The surface this nanobody covers is a largely hydrophobic patch of strand and helix, edged by acidic loops, on an FAD-binding domain-containing protein from the Terrabacteria group.

The target sequence: MRDVGLKRGRLYELMHGGRGLLLDQTGRLSVAGWADRVDHVVDESRELDVPAVLLRPDGHVAWVGEDQQDLRVLLPKWFGAAVS

The starting nanobody: QVQLVESGGGLVQAGGSLRLSCAASGYISGIIFMGWFRQAPGKEREGVAAMLIIGDKPLYADSVKGRFTISRDKGKNTVYLQMDSLKPEDTATYYCAAIYLSNSRGLGYQWGQGTQVTVSS

This is the structural model for those sequences.
Amino acid sequence: MRDVGLKRGRLYELMHGGRGLLLDQTGRLSVAGWADRVDHVVDESRELDVPAVLLRPDGHVAWVGEDQQDLRVLLPKWFGAAVS
Amino acid sequence: QVQLVESGGGLVQAGGSLRLSCAASGYISGIIFMGWFRQAPGKEREGVAAMLIIGDKPLYADSVKGRFTISRDKGKNTVYLQMDSLKPEDTATYYCAAIYLSNSRGLGYQWGQGTQVTVSS
């Protein structure tokens, strides 16, 4: 626990504005249907040592992986129904 | 574990400029965000600027937009905060912060030691 003024999720919220975030180093993933709630940032630099990360609006890690099939389950789970 | 070391603070007159540096070491391949927070006496620590490491995307608090610029040097794992047009209300201790993906697949948070910025009128 940090006692230097950092609250759970506050640092992430201040940095990202409380939306979901997909950090995608594969270039092969999609958040279509959830783009109004999830920011998709693609950068194939491989600076991060995992292929992709999905963060919830509260800053918790929802997923680390690289398979779009996982996202088909997790996006509606954490962010609700797709927008058609 | 991530370690952060800030530098570059000091005393400057209103309208002046300073450049802060924050060097990251240790487990840097998990870093997602690096940024700057500040705390004036008697106030809560507030966000100033951050860099989303993937994509090099800067974020700014409204109070500093147009005056402060965050940037980074990929080769040195260092972020910089160029602070221009400084005002007395920018006086605070400035803390570097990092959010990183921990080995347990949760988020870790790390703060630097802080560097003082004092803007005289």

Numbering runs sequentially along each chain, not by an antibody scheme. All structures and outcomes here come from computation, and none from experiment. Each variant mutates the binder and is compared with the baseline, the best design so far.

We begin with p.Ile28Thr in CDR1 and p.Ile54Leu in CDR2. Ile28 has no steady partner, while Ile54 rests against the target's Gln25, Asp43 and Leu48. The variant is a keeper, predicted to bind better, and becomes the baseline. Thr28 also stays clear of the target, whereas Leu54 trades Leu48 for Leu23. Leucine's different branching may suit this spot, though neither mutation is tested alone.

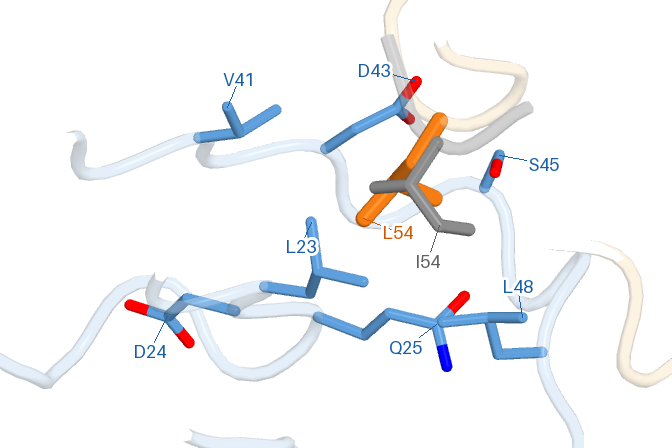
p.Ile54Leu near the target's Leu23, Gln25, Asp43 and Leu48, with the old side chain gray, the new one orange and target residues blue. Dashes in these pictures mark polar contacts in a single prediction; only those that persist from model to model count as bonds in the text.

Next come p.Ser29Arg and p.Ile32Leu in CDR1. In this baseline, Ser29 only grazes the target's Glu47, Leu48 and Asp49, and Ile32 touches Leu23. The pair appears to improve predicted binding and is carried forward. In a shifted pose, Arg29 forms a salt bridge and a backbone hydrogen bond with Asp49, and also bonds to the backbone of Arg46. Leu32 moves onto Leu48. A long, positive side chain plausibly suits this acidic loop.

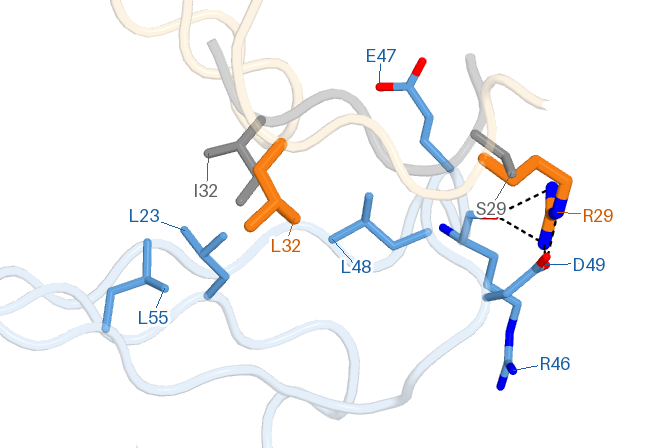
p.Ser29Arg and p.Ile32Leu beside the target's Leu23, Arg46, Leu48 and Asp49.

With p.Ile53Leu in CDR2 and p.Arg105Tyr in CDR3, we replace an isoleucine that brushes the target's Glu47 and an arginine whose backbone bonds to that of Val61. Predicted affinity probably stays level, so the baseline stands. The pose moves, Leu53 remains marginal, and Tyr105 lies against Val50 and Val64. The new packing may simply offset the lost hydrogen bond.

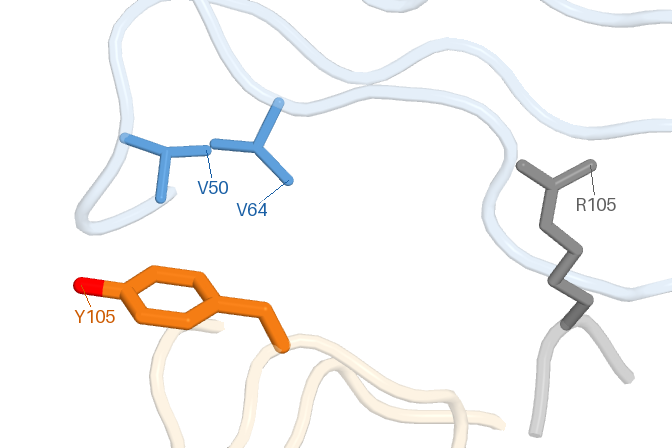
p.Arg105Tyr by the target's Val50 and Val64, with the old binder laid onto the new pose.

Consider p.Ile99Val and p.Leu107Pro in CDR3, where Ile99 meets the target's Leu11 and Leu107 covers Gly59 and Val61. The prediction is sharply reduced binding. Val99 hardly reaches Leu11, and Pro107 exchanges Val61 for His60. Both mutations withdraw hydrophobic contact, and proline may also constrain the loop unfavorably.

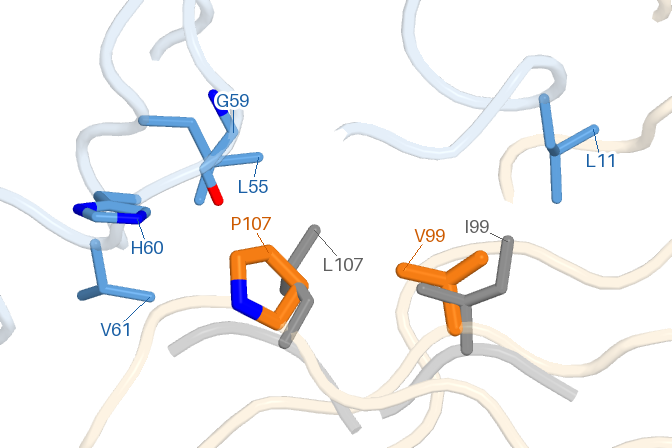
p.Leu107Pro and p.Ile99Val near the target's Leu11, Gly59, His60 and Val61.

The mutations p.Tyr27Phe and p.Phe33Lys alter two CDR1 aromatics. Tyr27 hydrogen-bonds to the target's Asp49, and Phe33 sits on Leu11 and Leu55. This variant is expected to bind far less avidly than the baseline. Lacking the hydroxyl, Phe27 loses its hold, while Lys33 lies against Met15 in an altered pose. Both the missing bond and a charge among hydrophobic residues are plausible costs.

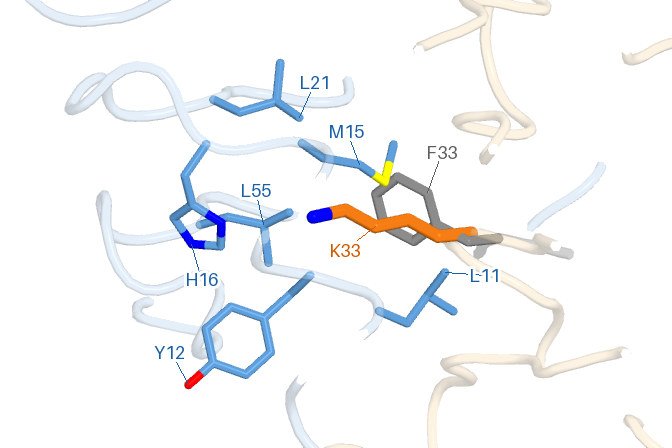
p.Phe33Lys among the target's Leu11, Met15, Leu21 and Leu55.

Now take p.Ile31Pro in CDR1 and p.Gly55Arg in CDR2. Ile31 skims the target's Leu48, and the Gly55 backbone hydrogen-bonds to Asp43. The computed verdict is strongly destabilizing for binding. Pro31 has no steady partner, and Arg55 leans on Val41 without the Asp43 bond. The binder shifts, and its Tyr27 and Arg29 lose hydrogen bonds. Either mutation could be distorting its loop.

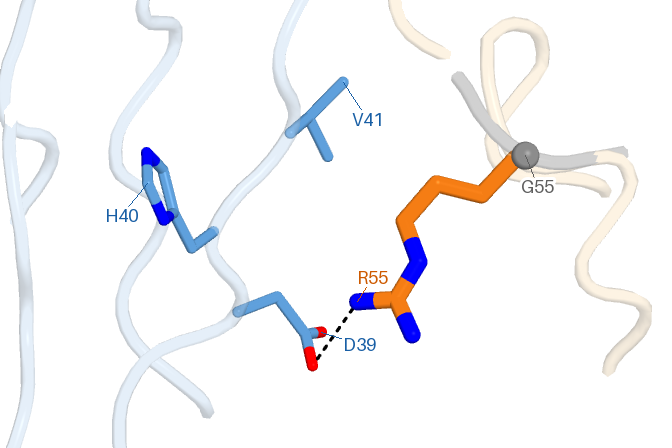
p.Gly55Arg near the target's Asp39, His40 and Val41, with the old binder laid onto the new pose.

The pair p.Arg29Gly and p.Leu32Phe changes the arginine bound to the target's Arg46 and Asp49, and the leucine resting on Leu48. This one is dropped, with far worse predicted binding. Gly29 keeps only the backbone bond to Asp49. Phe32 spreads over Leu23, Leu48, Val53 and Leu55, but the pose changes and the binder's Tyr27 loses its bond to Asp49. The broader packing seems not to repay the lost polar contacts.

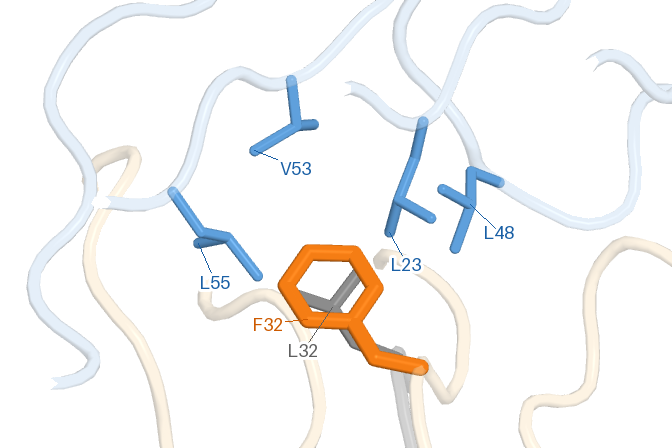
p.Leu32Phe among the target's Leu23, Leu48, Val53 and Leu55.

In p.Arg29Ile with p.Tyr109Gly, the same arginine changes along with a CDR3 tyrosine that lies against the target's Arg8. The combination appears to impair modelled binding severely. Ile29 touches Asp49 without a salt bridge or hydrogen bonds, and Gly109 only brushes Arg2. This again suggests that position 29 needs polar reach, although losing the tyrosine ring may contribute.

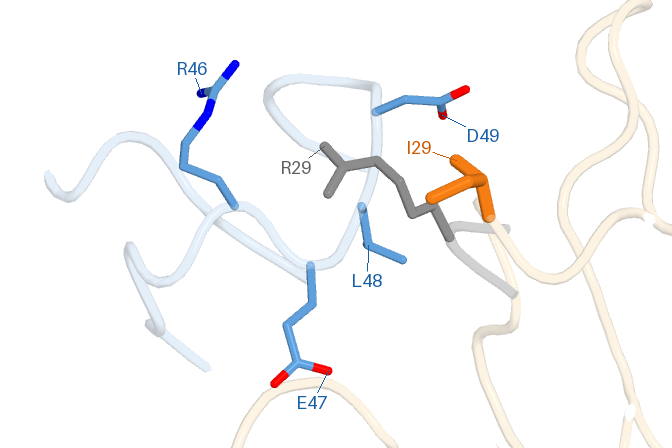
p.Arg29Ile beside the target's Arg46, Glu47, Leu48 and Asp49.

We turn to p.Gly30Asn in CDR1 and p.Leu52Ile in CDR2. Gly30 has no steady partner, while Leu52 contacts the target's Leu21, Leu23 and Val41. Predicted affinity probably rises, and this variant becomes the baseline. Asn30 just grazes Asp49 and Ile52 keeps only Leu21, so their own contacts do not explain the gain. Neighbors may settle better: the binder's Leu32, Ile53 and Leu54 pick up the target's Leu23, Glu47 and Asp24, respectively.

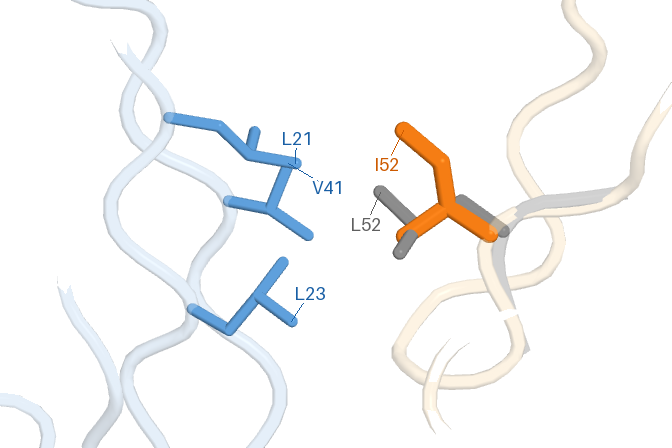
p.Leu52Ile near the target's Leu21, Leu23 and Val41.

On this baseline, p.Ile53Leu and p.Arg105Tyr return. Ile53 now rests on the target's Glu47, and Arg105 on Val64. The predicted call is reduced binding. Tyr105 again reaches Val50 and Val64, but Leu53 slips from Glu47 and the binder's Arg29 loses its backbone bond to Asp49. A once-neutral pair may cost more now that Ile53 has a contact to lose.

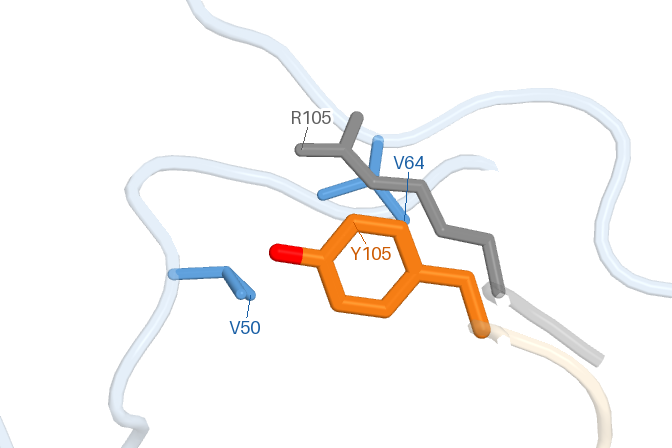
p.Arg105Tyr beside the target's Val50 and Val64.

In CDR3, p.Arg105Trp and p.Tyr109Glu replace residues touching the target's Val64 and its Lys7 and Arg8, respectively. The variant is predicted to bind less avidly than the baseline. Trp105 adds Val50, while Glu109 keeps only Lys7 and forms no salt bridge. An opposite charge seems a poor substitute for a ring against these long basic side chains, though the tryptophan may share the blame.

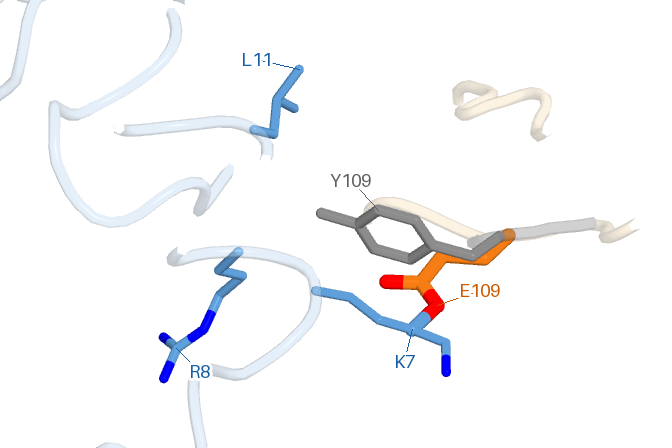
p.Tyr109Glu near the target's Lys7, Arg8 and Leu11.

The mutations p.Asn30Arg and p.Gly106Val, in CDR1 and CDR3, involve residues that only skim the target's Asp49 and Val61, respectively. The computed verdict is neutral, and the baseline stays. Arg30 gains a salt bridge to Asp49, while Val106 remains peripheral. With the binder's Tyr27 and Arg29 already engaging that aspartate, another partner may add little.

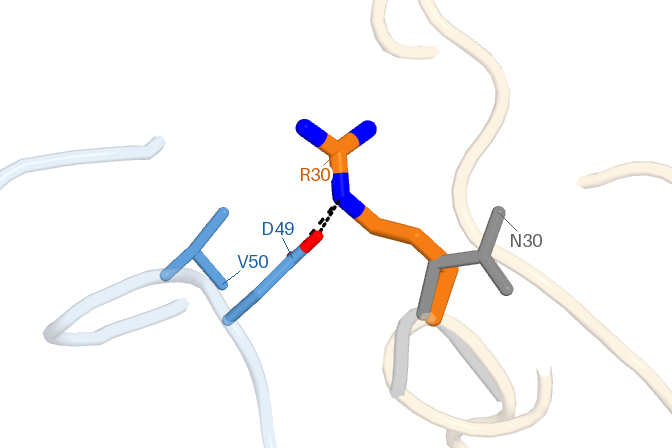
p.Asn30Arg beside the target's Asp49 and Val50.

Back in CDR1, we try p.Ile31Val and p.Leu32Lys. Ile31 brushes the target's Leu48, and Leu32 contacts both Leu23 and Leu48. Predicted binding is far worse, so the variant is dropped. Val31 stays marginal. Lys32 forms a salt bridge with Asp49 but leaves Leu23, and the binder's Tyr27 loses its bond to Asp49. The lysine probably gives up useful packing only to compete for an occupied partner.

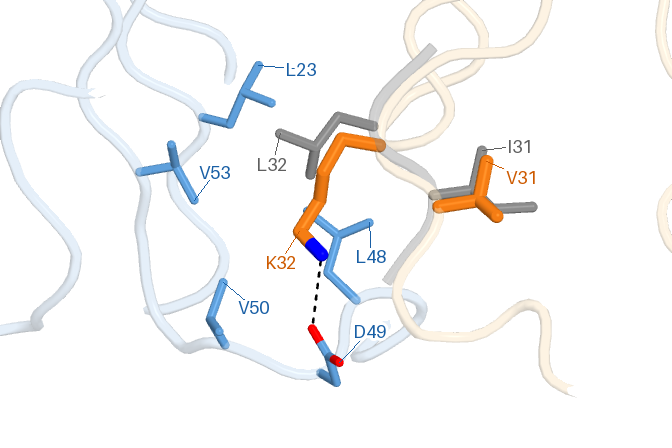
p.Leu32Lys and p.Ile31Val near the target's Leu23, Leu48 and Asp49.

In CDR2, p.Leu54Gly and p.Gly55Val move bulk along the loop. Leu54 spans the target's Leu23, Asp24, Gln25, Asp43 and Leu48, and Gly55 bonds to Asp43 through its backbone. The pair appears to impair predicted binding. Gly54 scarcely reaches Asp43 and Ser45, while Val55 touches Val41 and Asp43 without the hydrogen bond. The valine seems unable to replace either the leucine's coverage or the glycine's bond.

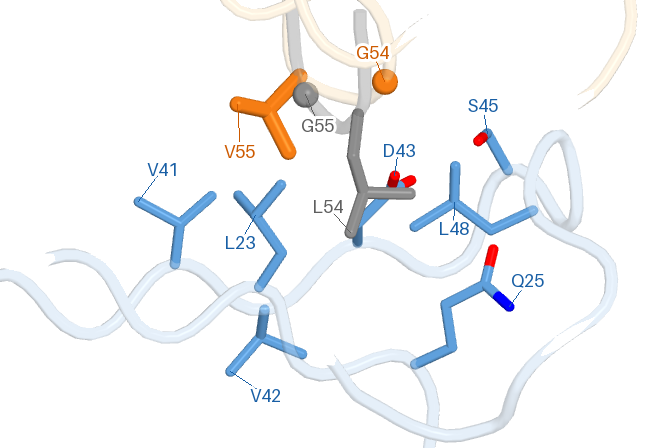
p.Leu54Gly and p.Gly55Val among the target's Leu23, Gln25, Val41, Asp43 and Leu48.

With p.Ile53Phe and p.Tyr109Phe, we alter the binder's contacts with the target's Glu47 and with Lys7 and Arg8. Predicted affinity probably sinks below the baseline. Phe53 hardly meets Glu47, and Phe109 keeps Arg8 but swaps Lys7 for Val4. The binder's Arg29 also loses backbone bonds as Asn30 takes up Asp49. A looser hold on the acidic loop may be responsible, as may the missing hydroxyl.

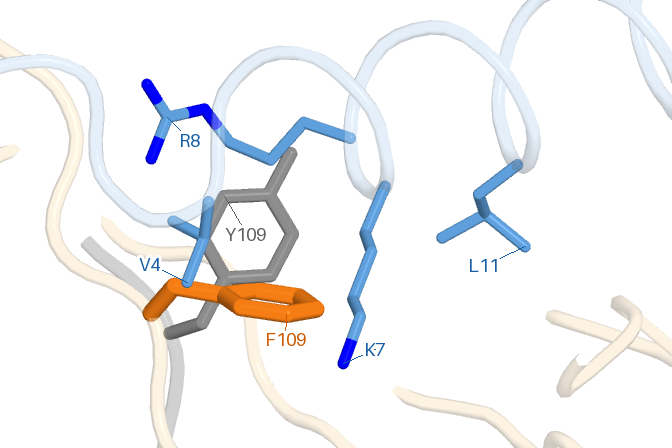
p.Tyr109Phe near the target's Val4, Lys7 and Arg8.

Next are p.Leu59Met in CDR2 and p.Arg105Ile in CDR3, where Leu59 touches the target's Leu14 and Arg105 touches Val64. The prediction is reduced binding. Met59 moves to Met15, and Ile105 only grazes Val61. Isoleucine may be too short to reach Val64, and flexible methionine may fit the helix less snugly.

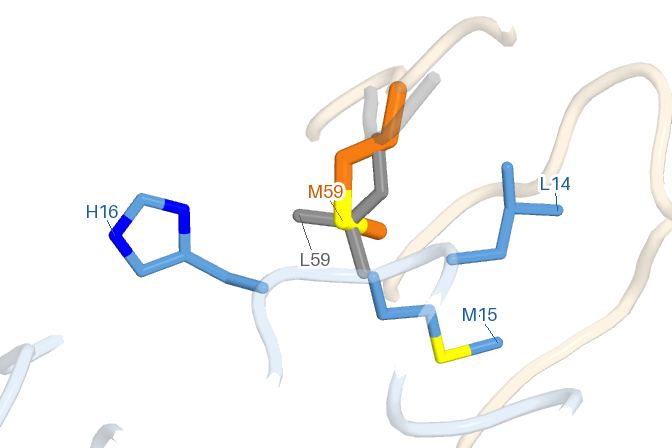
p.Leu59Met beside the target's Leu14, Met15 and His16.

The pair p.Phe33Ser and p.Arg105Phe changes a ring seated on the target's Leu11, Leu21 and Leu55, along with the arginine on Val64. This variant is expected to bind far less avidly. Phe105 retains Val64, but Ser33 leaves the leucines and hydrogen-bonds to His16 as the binder repositions. As with lysine, a polar residue at 33 probably leaves that hydrophobic cluster poorly covered.

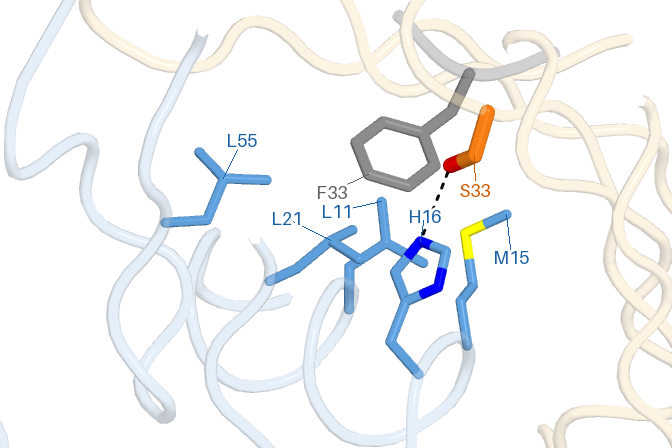
p.Phe33Ser among the target's Leu11, His16, Leu21 and Leu55.

Consider p.Leu59Glu in CDR2 with p.Leu101Phe in CDR3. Leu59 rests on the target's Leu14, and Leu101 nestles among Val50, Val61 and Val64. The computed verdict is strongly destabilizing for binding. Glu59 only skims Met15, and Phe101 loses Val50. A charge likely suits the hydrophobic helix face poorly, and a flat ring may fit the valines less well than leucine.

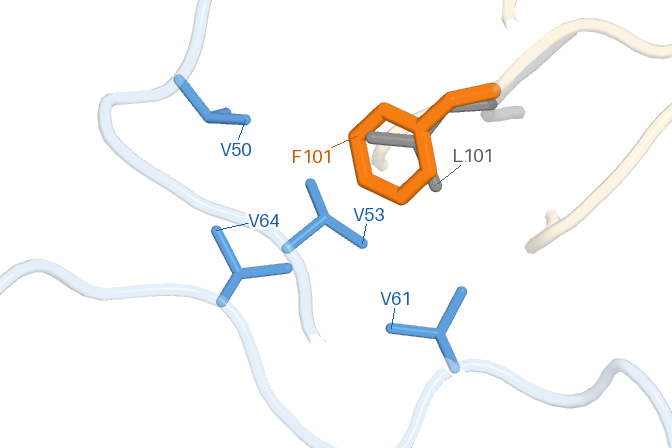
p.Leu101Phe among the target's Val50, Val53, Val61 and Val64.

The best design overall carries p.Ile28Thr, p.Ser29Arg, p.Gly30Asn, p.Ile32Leu, p.Leu52Ile and p.Ile54Leu. It has a confidently modelled interface and is predicted to bind far better than the starting nanobody.

Its sequence: QVQLVESGGGLVQAGGSLRLSCAASGYTRNILFMGWFRQAPGKEREGVAAMIILGDKPLYADSVKGRFTISRDKGKNTVYLQMDSLKPEDTATYYCAAIYLSNSRGLGYQWGQGTQVTVSS

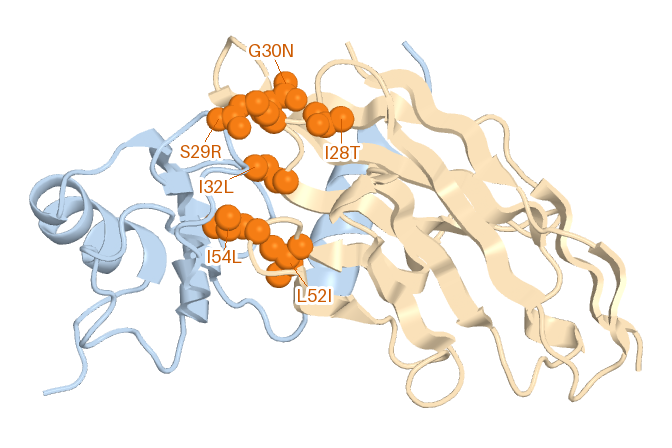
The whole final complex, with the target pale blue, the binder pale orange and side chains that differ from the start as orange spheres.

Because the mutations come in pairs, what this target wants at any single position remains an inference. At its acidic loop, the predictions favor the binder's Tyr27 hydroxyl bonded to Asp49 and a long, polar Arg29 reaching the backbone of Arg46 and Leu48. Across the hydrophobic patch, they favor an aromatic binder residue at 33 over the target's Leu11, Leu21 and Leu55, leucines at 32 and 54 against Leu23 and Leu48, and isoleucines at 52 and 53 against Leu21 and Glu47. The binder's Gly55 is best left to make its backbone bond to Asp43.

The remaining coverage comes largely from the binder's Leu59 and Ile99 on the target's Leu14 and Leu11, Leu101 and Leu107 on its valines, and Tyr109 against Lys7 and Arg8. The predictions argue against charged or small polar residues over the hydrophobic patch, against shortening the side chains that cover it, and against the prolines tried in these loops. They show no benefit from extra salt bridges to the target's Asp49 or from hydrophobic replacements for the binder's Arg105.